# Side-chain changes in a minibinder against a Limnothrix low-complexity protein

The target was a low-complexity protein from Limnothrix.

Target sequence: MYLARSPRQWADWRAQQGDRPADLRGADLSGWRLPQWDLTGAQLQQAILDRADLQGANGSHLQGLGLRAIGMQGFGIQLRHSQAIAANFRQADLRHADLRDVSWAGVNLAEADLRGANLSRGQLARSTWAFTRAQGAILQGALLDRALVLGAEFGQLQAHGLQARELRGDRSHWAAAQLAEADLSGASLVGADFAWANLSDANLQGADLRGANLHGANLCRADLRGALLTDADWSLSITLDTLWPEP

Starting binder sequence: MKKKKDLLLIYVFFIEDGKVKAKVIIWSKRKAKGLFKFYVEGEMNDNVVEEIWKEIEKRAEKIIEEYLKQ

Co-folded model of the target and the binder:
Amino acid sequence: MYLARSPRQWADWRAQQGDRPADLRGADLSGWRLPQWDLTGAQLQQAILDRADLQGANGSHLQGLGLRAIGMQGFGIQLRHSQAIAANFRQADLRHADLRDVSWAGVNLAEADLRGANLSRGQLARSTWAFTRAQGAILQGALLDRALVLGAEFGQLQAHGLQARELRGDRSHWAAAQLAEADLSGASLVGADFAWANLSDANLQGADLRGANLHGANLCRADLRGALLTDADWSLSITLDTLWPEP
Amino acid sequence: MKKKKDLLLIYVFFIEDGKVKAKVIIWSKRKAKGLFKFYVEGEMNDNVVEEIWKEIEKRAEKIIEEYLKQ
Repeated sequence: MYLARSPRQWADWRAQQGDRPADLRGADLSGWRLPQWDLTGAQLQQAILDRADLQGANGSHLQGLGLRAIGMQGFGIQLRHSQAIAANFRQADLRHADLRDVSWAGVNLAEADLRGANLSRGQLARSTWAFTRAQGAILQGALLDRALVLGAEFGQLQAHGLQARELRGDRSHWAAAQLAEADLSGASLVGADFAWANLSDANLQGADLRGANLHGANLCRADLRGALLTDADWSLSITLDTLWPEP
Repeated sequence: MKKKKDLLLIYVFFIEDGKVKAKVIIWSKRKAKGLFKFYVEGEMNDNVVEEIWKEIEKRAEKIIEEYLKQ
């Protein structure tokens, strides 16, 4: 494995290799300092990046099946088009990361910091977001079907068109989230907080919203048929053309 | 009374011993506790999450069906 001392030395080495993706499969890079390194297309399957500094690094198109990156320092990292199936980013700093178009099924983001990250069109089905901080993240058109989001902080999320069918989000926090046209059908959202969220045109069919806070939410044209609403609070919500469950 | 809608399937994927594994809990919303716990594992390949998920559904369906009969 080549050990460059700077991003420039690394880039020069990469050019010498014809810009072939670096082969780092299984490498233990824990605690390494790799800020702004060019890891485009790198093969990092089963590699370990625990607590590594990858601030501002370019990891676009990286191949990270089973990558472990617990506590990774990834502020501003570019991970667009990366594949990180079943990867572990628990407690990673991913603030302002570019995560557009990722293939991250089953990824563990528990306790990660994703504030300001852009996950537009990301494929994160069955992922784990327990206690993840994601306020203000961008999830336009992302796929979170069957994700576990226990205690996740999604306040002010920008998530028009989010697909999150059968999401497991009891007691999750979505205050003021922008969820127009989101698909939350079949989701478990018992006690979830959607105060002042925009749920216009959202599909909430069959959702379990018992005890949910929908105070001030925009529910215009939302589809709540089959939803469970016992003890939910929708005071001050906007309900023009809302499709309600049968009494 | 035991109702399917009061059960929640919780799972987390992780890596151990070179394999992808999932810890699965069948949670009771009403009792606020896990009723059953099991693990599924799979080989490291691009389809492993989907393969593990299919096994999770198969085993969970059997456990839930038996629980609801009691």

Every structure and every effect on binding described here came from computation, not from experiment.

## Trial 1: D6S and M44W

Together, D6S and M44W lowered predicted affinity relative to the starting design. In the binder's loops, Asp6 had formed a salt bridge with target Arg210, and Met44 had rested against target Gln46 and Leu65. The variant could not be placed reliably, and neither change could be blamed alone.

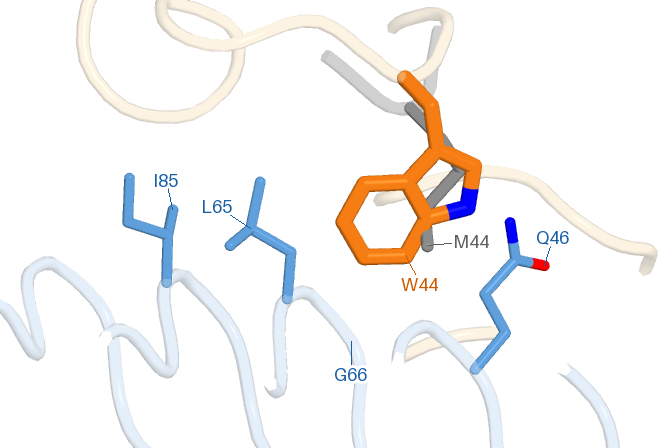
M44W is shown with the old side chain in gray, the new one in orange, and target Gln46, Leu65, Gly66 and Ile85 in blue. Each close-up shows one of several predicted models, with close polar atoms joined by dashes; only those that persist from model to model count as bonds in the text.

## Trial 2: K5E

K5E left predicted affinity about the same and was not kept. The binder's loop residue Lys5 had only grazed target Asp208, Arg210 and Leu228. Glutamate was similarly peripheral, which probably explained why reversing the charge mattered little.

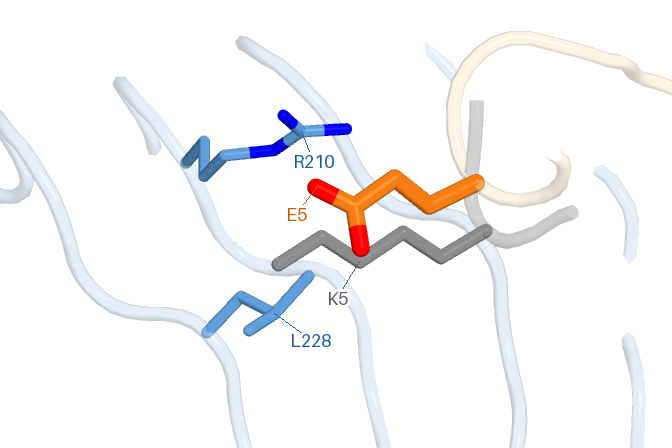
K5E is shown beside target Arg210 and Leu228.

## Trial 3: Y11Q and F13N

The variant carrying Y11Q and F13N ranked lower. On the binder's first strand, Tyr11 had lain against target Arg126, Arg146 and Arg168 and hydrogen-bonded to the Arg146 backbone, while Phe13 had covered target Gly106. No dependable binding arrangement emerged with the smaller amides. Lost aromatic surface was a plausible cause, though the changes were not separated.

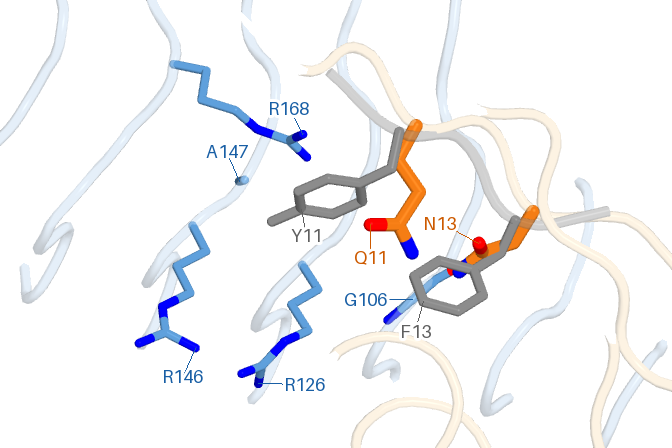
Y11Q and F13N appear with target Gly106, Arg126, Arg146 and Arg168.

## Trial 4: I15D

Predicted affinity decreased with I15D. Ile15, on the binder's first strand, had sat against target Gly66, and the variant's placement was uncertain. Glycine offers no side chain to balance a charge, so aspartate may have been costly to bury there.

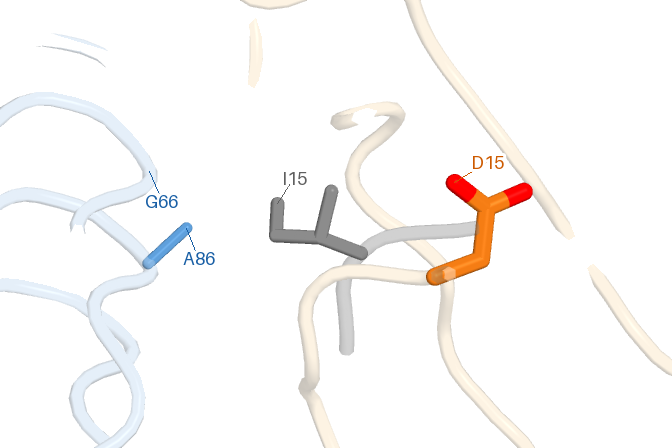
I15D is overlaid on the earlier design's pose, near target Gly66 and Ala86.

## Trial 5: L8P and Y11R

With L8P and Y11R, the modelled interface deteriorated. Binder Leu8 had leaned on target Arg168, part of the arginine cluster that binder Tyr11 contacted. Proline could have disrupted the first strand, or the target could have repelled the new arginine, but there was no trustworthy structure to distinguish these explanations.

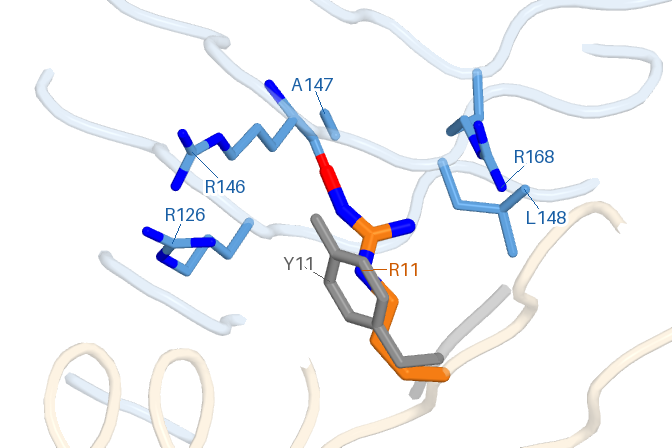
Y11R is drawn among target Arg126, Arg146, Leu148 and Arg168.

## Trial 6: L9K

L9K gave lower predicted affinity. Leu9, on the binder's first strand, had made only marginal contact with target Arg168, and the lysine variant had no reliable placement. So faint a contact did not explain the loss.

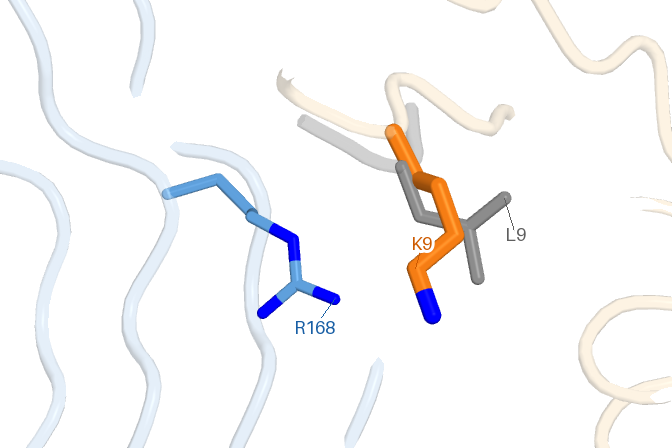
L9K is shown next to target Arg168.

## Trial 7: M44F

M44F ranked lower than the running best. Binder Met44 had fitted against target Gln46 and Leu65, whereas phenylalanine left the complex poorly defined. A flexible chain may have suited this spot better than a rigid ring, consistent with the paired trial involving tryptophan.

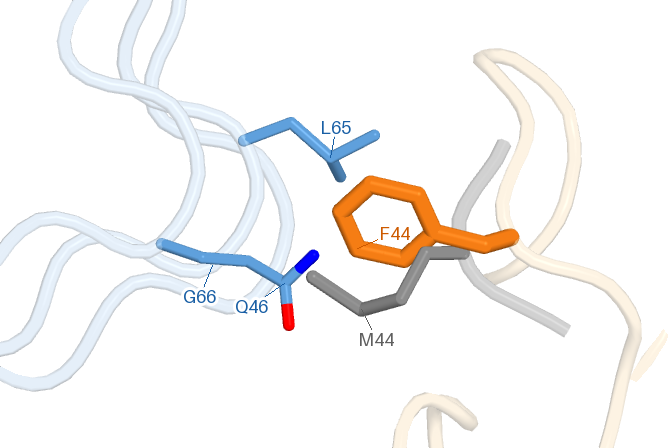
M44F appears with target Gln46, Leu65 and Gly66.

## Trial 8: N45D

Predicted affinity was essentially unchanged by N45D. In this binder loop, asparagine and aspartate alike merely brushed target Leu65, so there was apparently little to gain or lose. The starting design remained the running best.

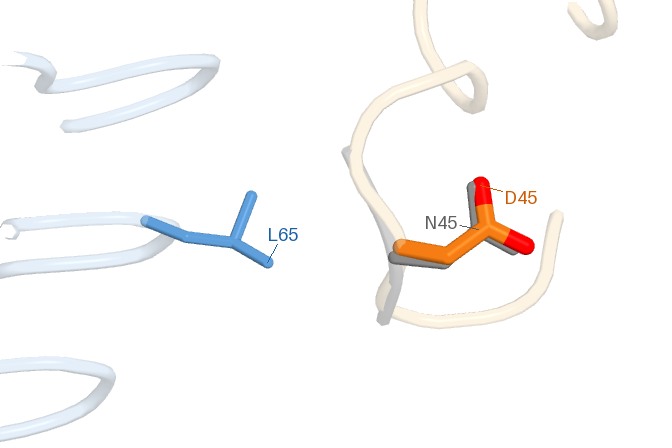
N45D is drawn beside target Leu65.

## Trial 9: W53F

W53F increased predicted affinity and became part of the running best. On the binder's helix, Trp53 had packed against target Arg126 and Arg146, and phenylalanine kept the same partners. Aromatic faces pair well with arginine's flat, positively charged end. The smaller ring may have fitted more comfortably, although the contacts alone did not account for the gain.

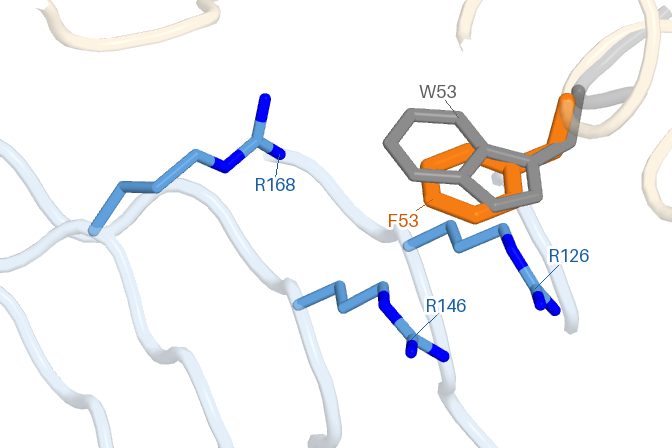
W53F is shown with target Arg126, Arg146 and Arg168.

## Trial 10: V49T

After V49T, predicted affinity was far lower. The binder's helical Val49 had nestled among target Ile85, Ala105, Gly106 and Arg126, and the variant could not be positioned with confidence. Threonine has nearly valine's shape, so the likely problem was a hydroxyl group in a largely nonpolar contact.

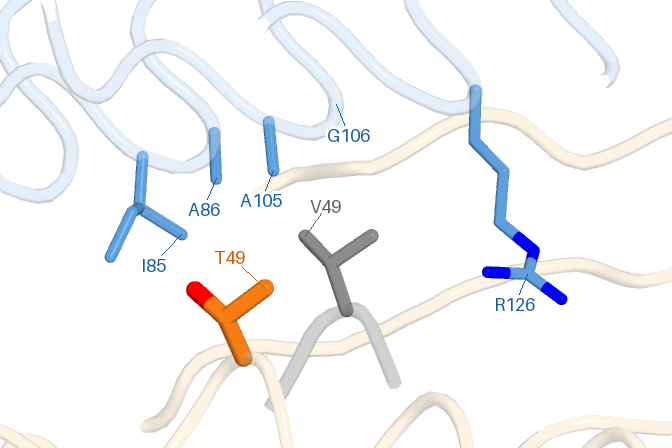
V49T appears among target Ile85, Ala105, Gly106 and Arg126.

## Trial 11: Y11F

The modelled interface improved with Y11F, which was carried forward. In the running best, binder Tyr11 had contacted target Arg126 and Arg168 and hydrogen-bonded to the backbone of target Arg146. Phe11 retained only the packing against Arg126, so the contacts offered no clear explanation. Perhaps the hydrogen bond had not repaid the cost of taking the hydroxyl out of water.

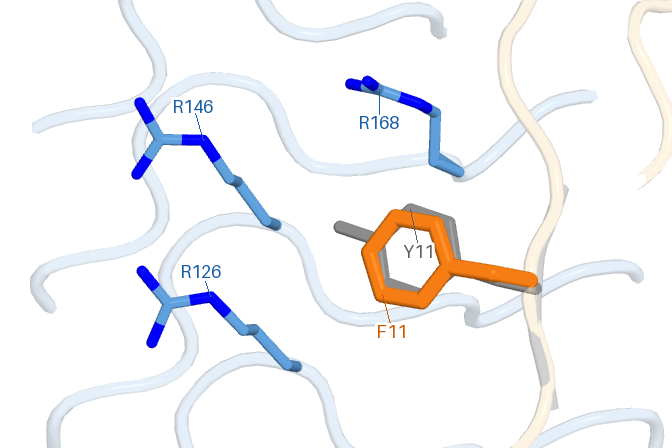
Y11F is drawn with target Arg126, Arg146 and Arg168.

## Trial 12: I15A and D46E

Combining I15A with D46E gave higher predicted affinity, and both entered the running best. Binder Ala15 still met target Gly66, while the loop's Glu46, like aspartate before it, scarcely reached target Leu65 and Ile85. Elsewhere, binder Phe13 gained packing against target Arg126, and binder Asp6 lost its salt bridge to target Arg210. The binder may have settled differently, but neither change could take sole credit.

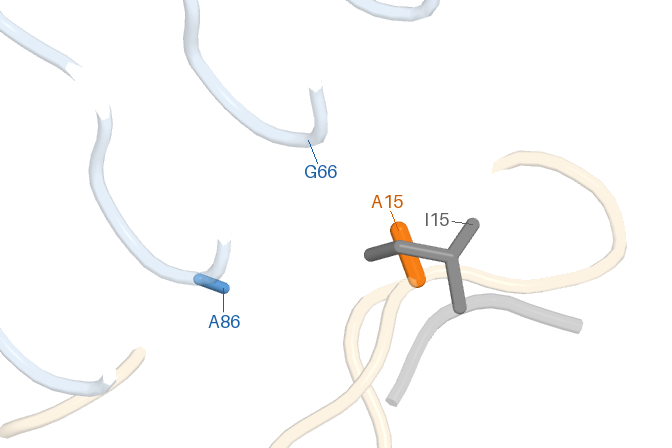
I15A is shown near target Gly66 and Ala86.

## Trial 13: F53Q

F53Q decreased predicted affinity. Binder Gln53 packed against and hydrogen-bonded to target Arg126, but gave up the ring's contact with target Arg146. Binder Val49 also lost target Ile85, although binder Asp6 regained its salt bridge to target Arg210. The polar gains apparently did not make up for the lost packing.

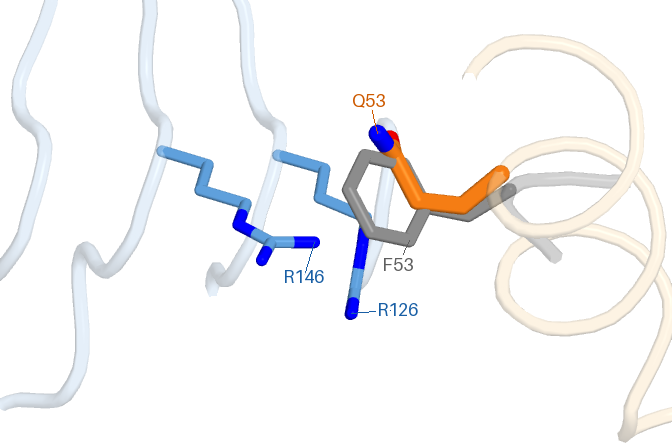
F53Q appears beside target Arg126 and Arg146.

## Trial 14: I10E

The I10E variant ranked far lower. At this position on the binder's first strand, both side chains only skimmed target Leu148 and Arg168, leaving the drop unexplained by contacts. Isoleucine favors strands and hydrophobic cores, so glutamate may have disturbed the binder's own fold.

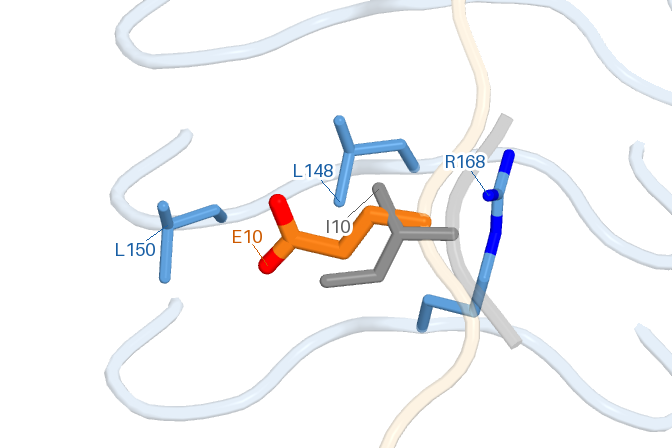
I10E is drawn with target Leu148, Leu150 and Arg168.

## Trial 15: A15L

Predicted affinity was lower with A15L. Leucine still touched target Gly66, but binder Phe13 lost target Arg126, and the salt bridge from binder Asp6 to target Arg210 returned. This reversed the shifts of trial 12 with binder Glu46 still present, suggesting that a small residue at position 15 let the strand sit more favorably.

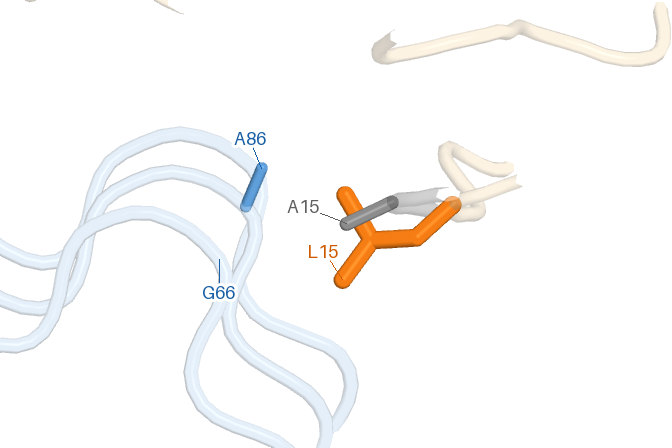
A15L is shown beside target Gly66 and Ala86.

## Trial 16: F13T

The modelled interface deteriorated sharply with F13T. Binder Phe13 had spanned target Gly106 and Arg126, and no convincing complex was obtained without it. Threonine, like the asparagine tried earlier, was probably too short and polar to cover that surface.

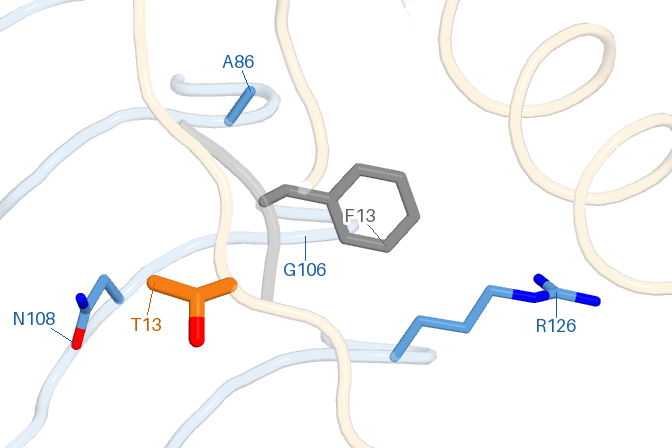
F13T is overlaid on the earlier design's pose, with target Ala86, Gly106, Asn108 and Arg126.

## Trial 17: V20P

V20P greatly decreased predicted affinity. Val20, on the binder's second strand, had rested on target Ala86, and the variant's position on the target was unresolved. Proline lacks the backbone hydrogen used in strand pairing, so the damage may have extended to the sheet itself.

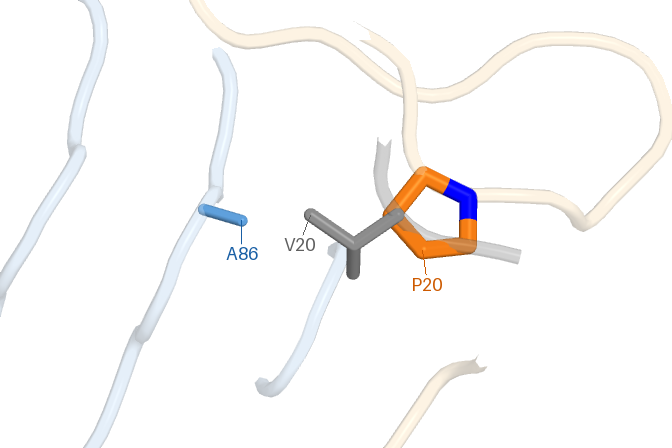
V20P appears next to target Ala86.

## The final design

The best design overall came from trial 12. It carried Y11F, I15A, D46E and W53F, ranked far higher than the start, and had a confidently predicted interface.

Final binder sequence: MKKKKDLLLIFVFFAEDGKVKAKVIIWSKRKAKGLFKFYVEGEMNENVVEEIFKEIEKRAEKIIEEYLKQ

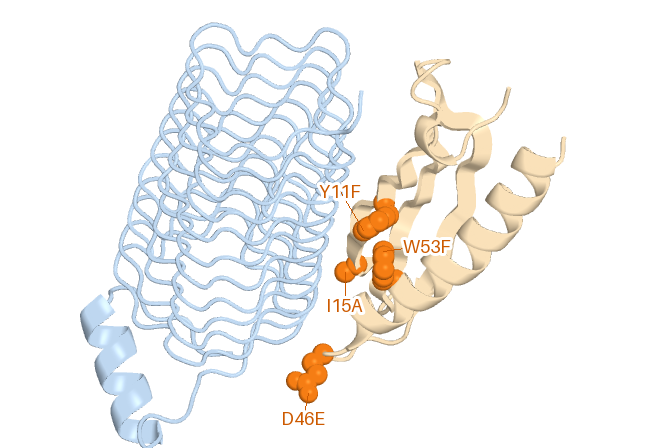
The whole final complex is shown with the target in pale blue, the binder in pale orange, and side chains that differ from the start as orange spheres.

## What the target wanted from a binder

The predictions favored aromatic rings at binder positions 11, 13 and 53, against the target surface formed by Gly106, Arg126, Arg146 and Arg168. Phenylalanine outranked tyrosine at 11 and tryptophan at 53. They also favored nonpolar binder residues on the neighboring target loops: valine at 49 against Ile85 and Ala105, valine at 20 against Ala86, flexible methionine at 44 against Gln46 and Leu65, and small alanine at 15 against Gly66.

In the final model, binder Lys29, Glu50 and Glu57 formed salt bridges with target Asp208, Arg126 and Arg146, respectively, though no trial tested them. Binder Leu8 packed against target Arg168 and Ser188, binder Val12 met target Thr128, and the backbone of binder Leu9 hydrogen-bonded to target Arg168.

Acidic replacements at binder positions 5 and 45 made little predicted difference. The predictions disfavored polar side chains at 13, 49 and 53, the charges tried at 9, 10 and 15, extra bulk at 15, a ring at 44, and proline within the strands.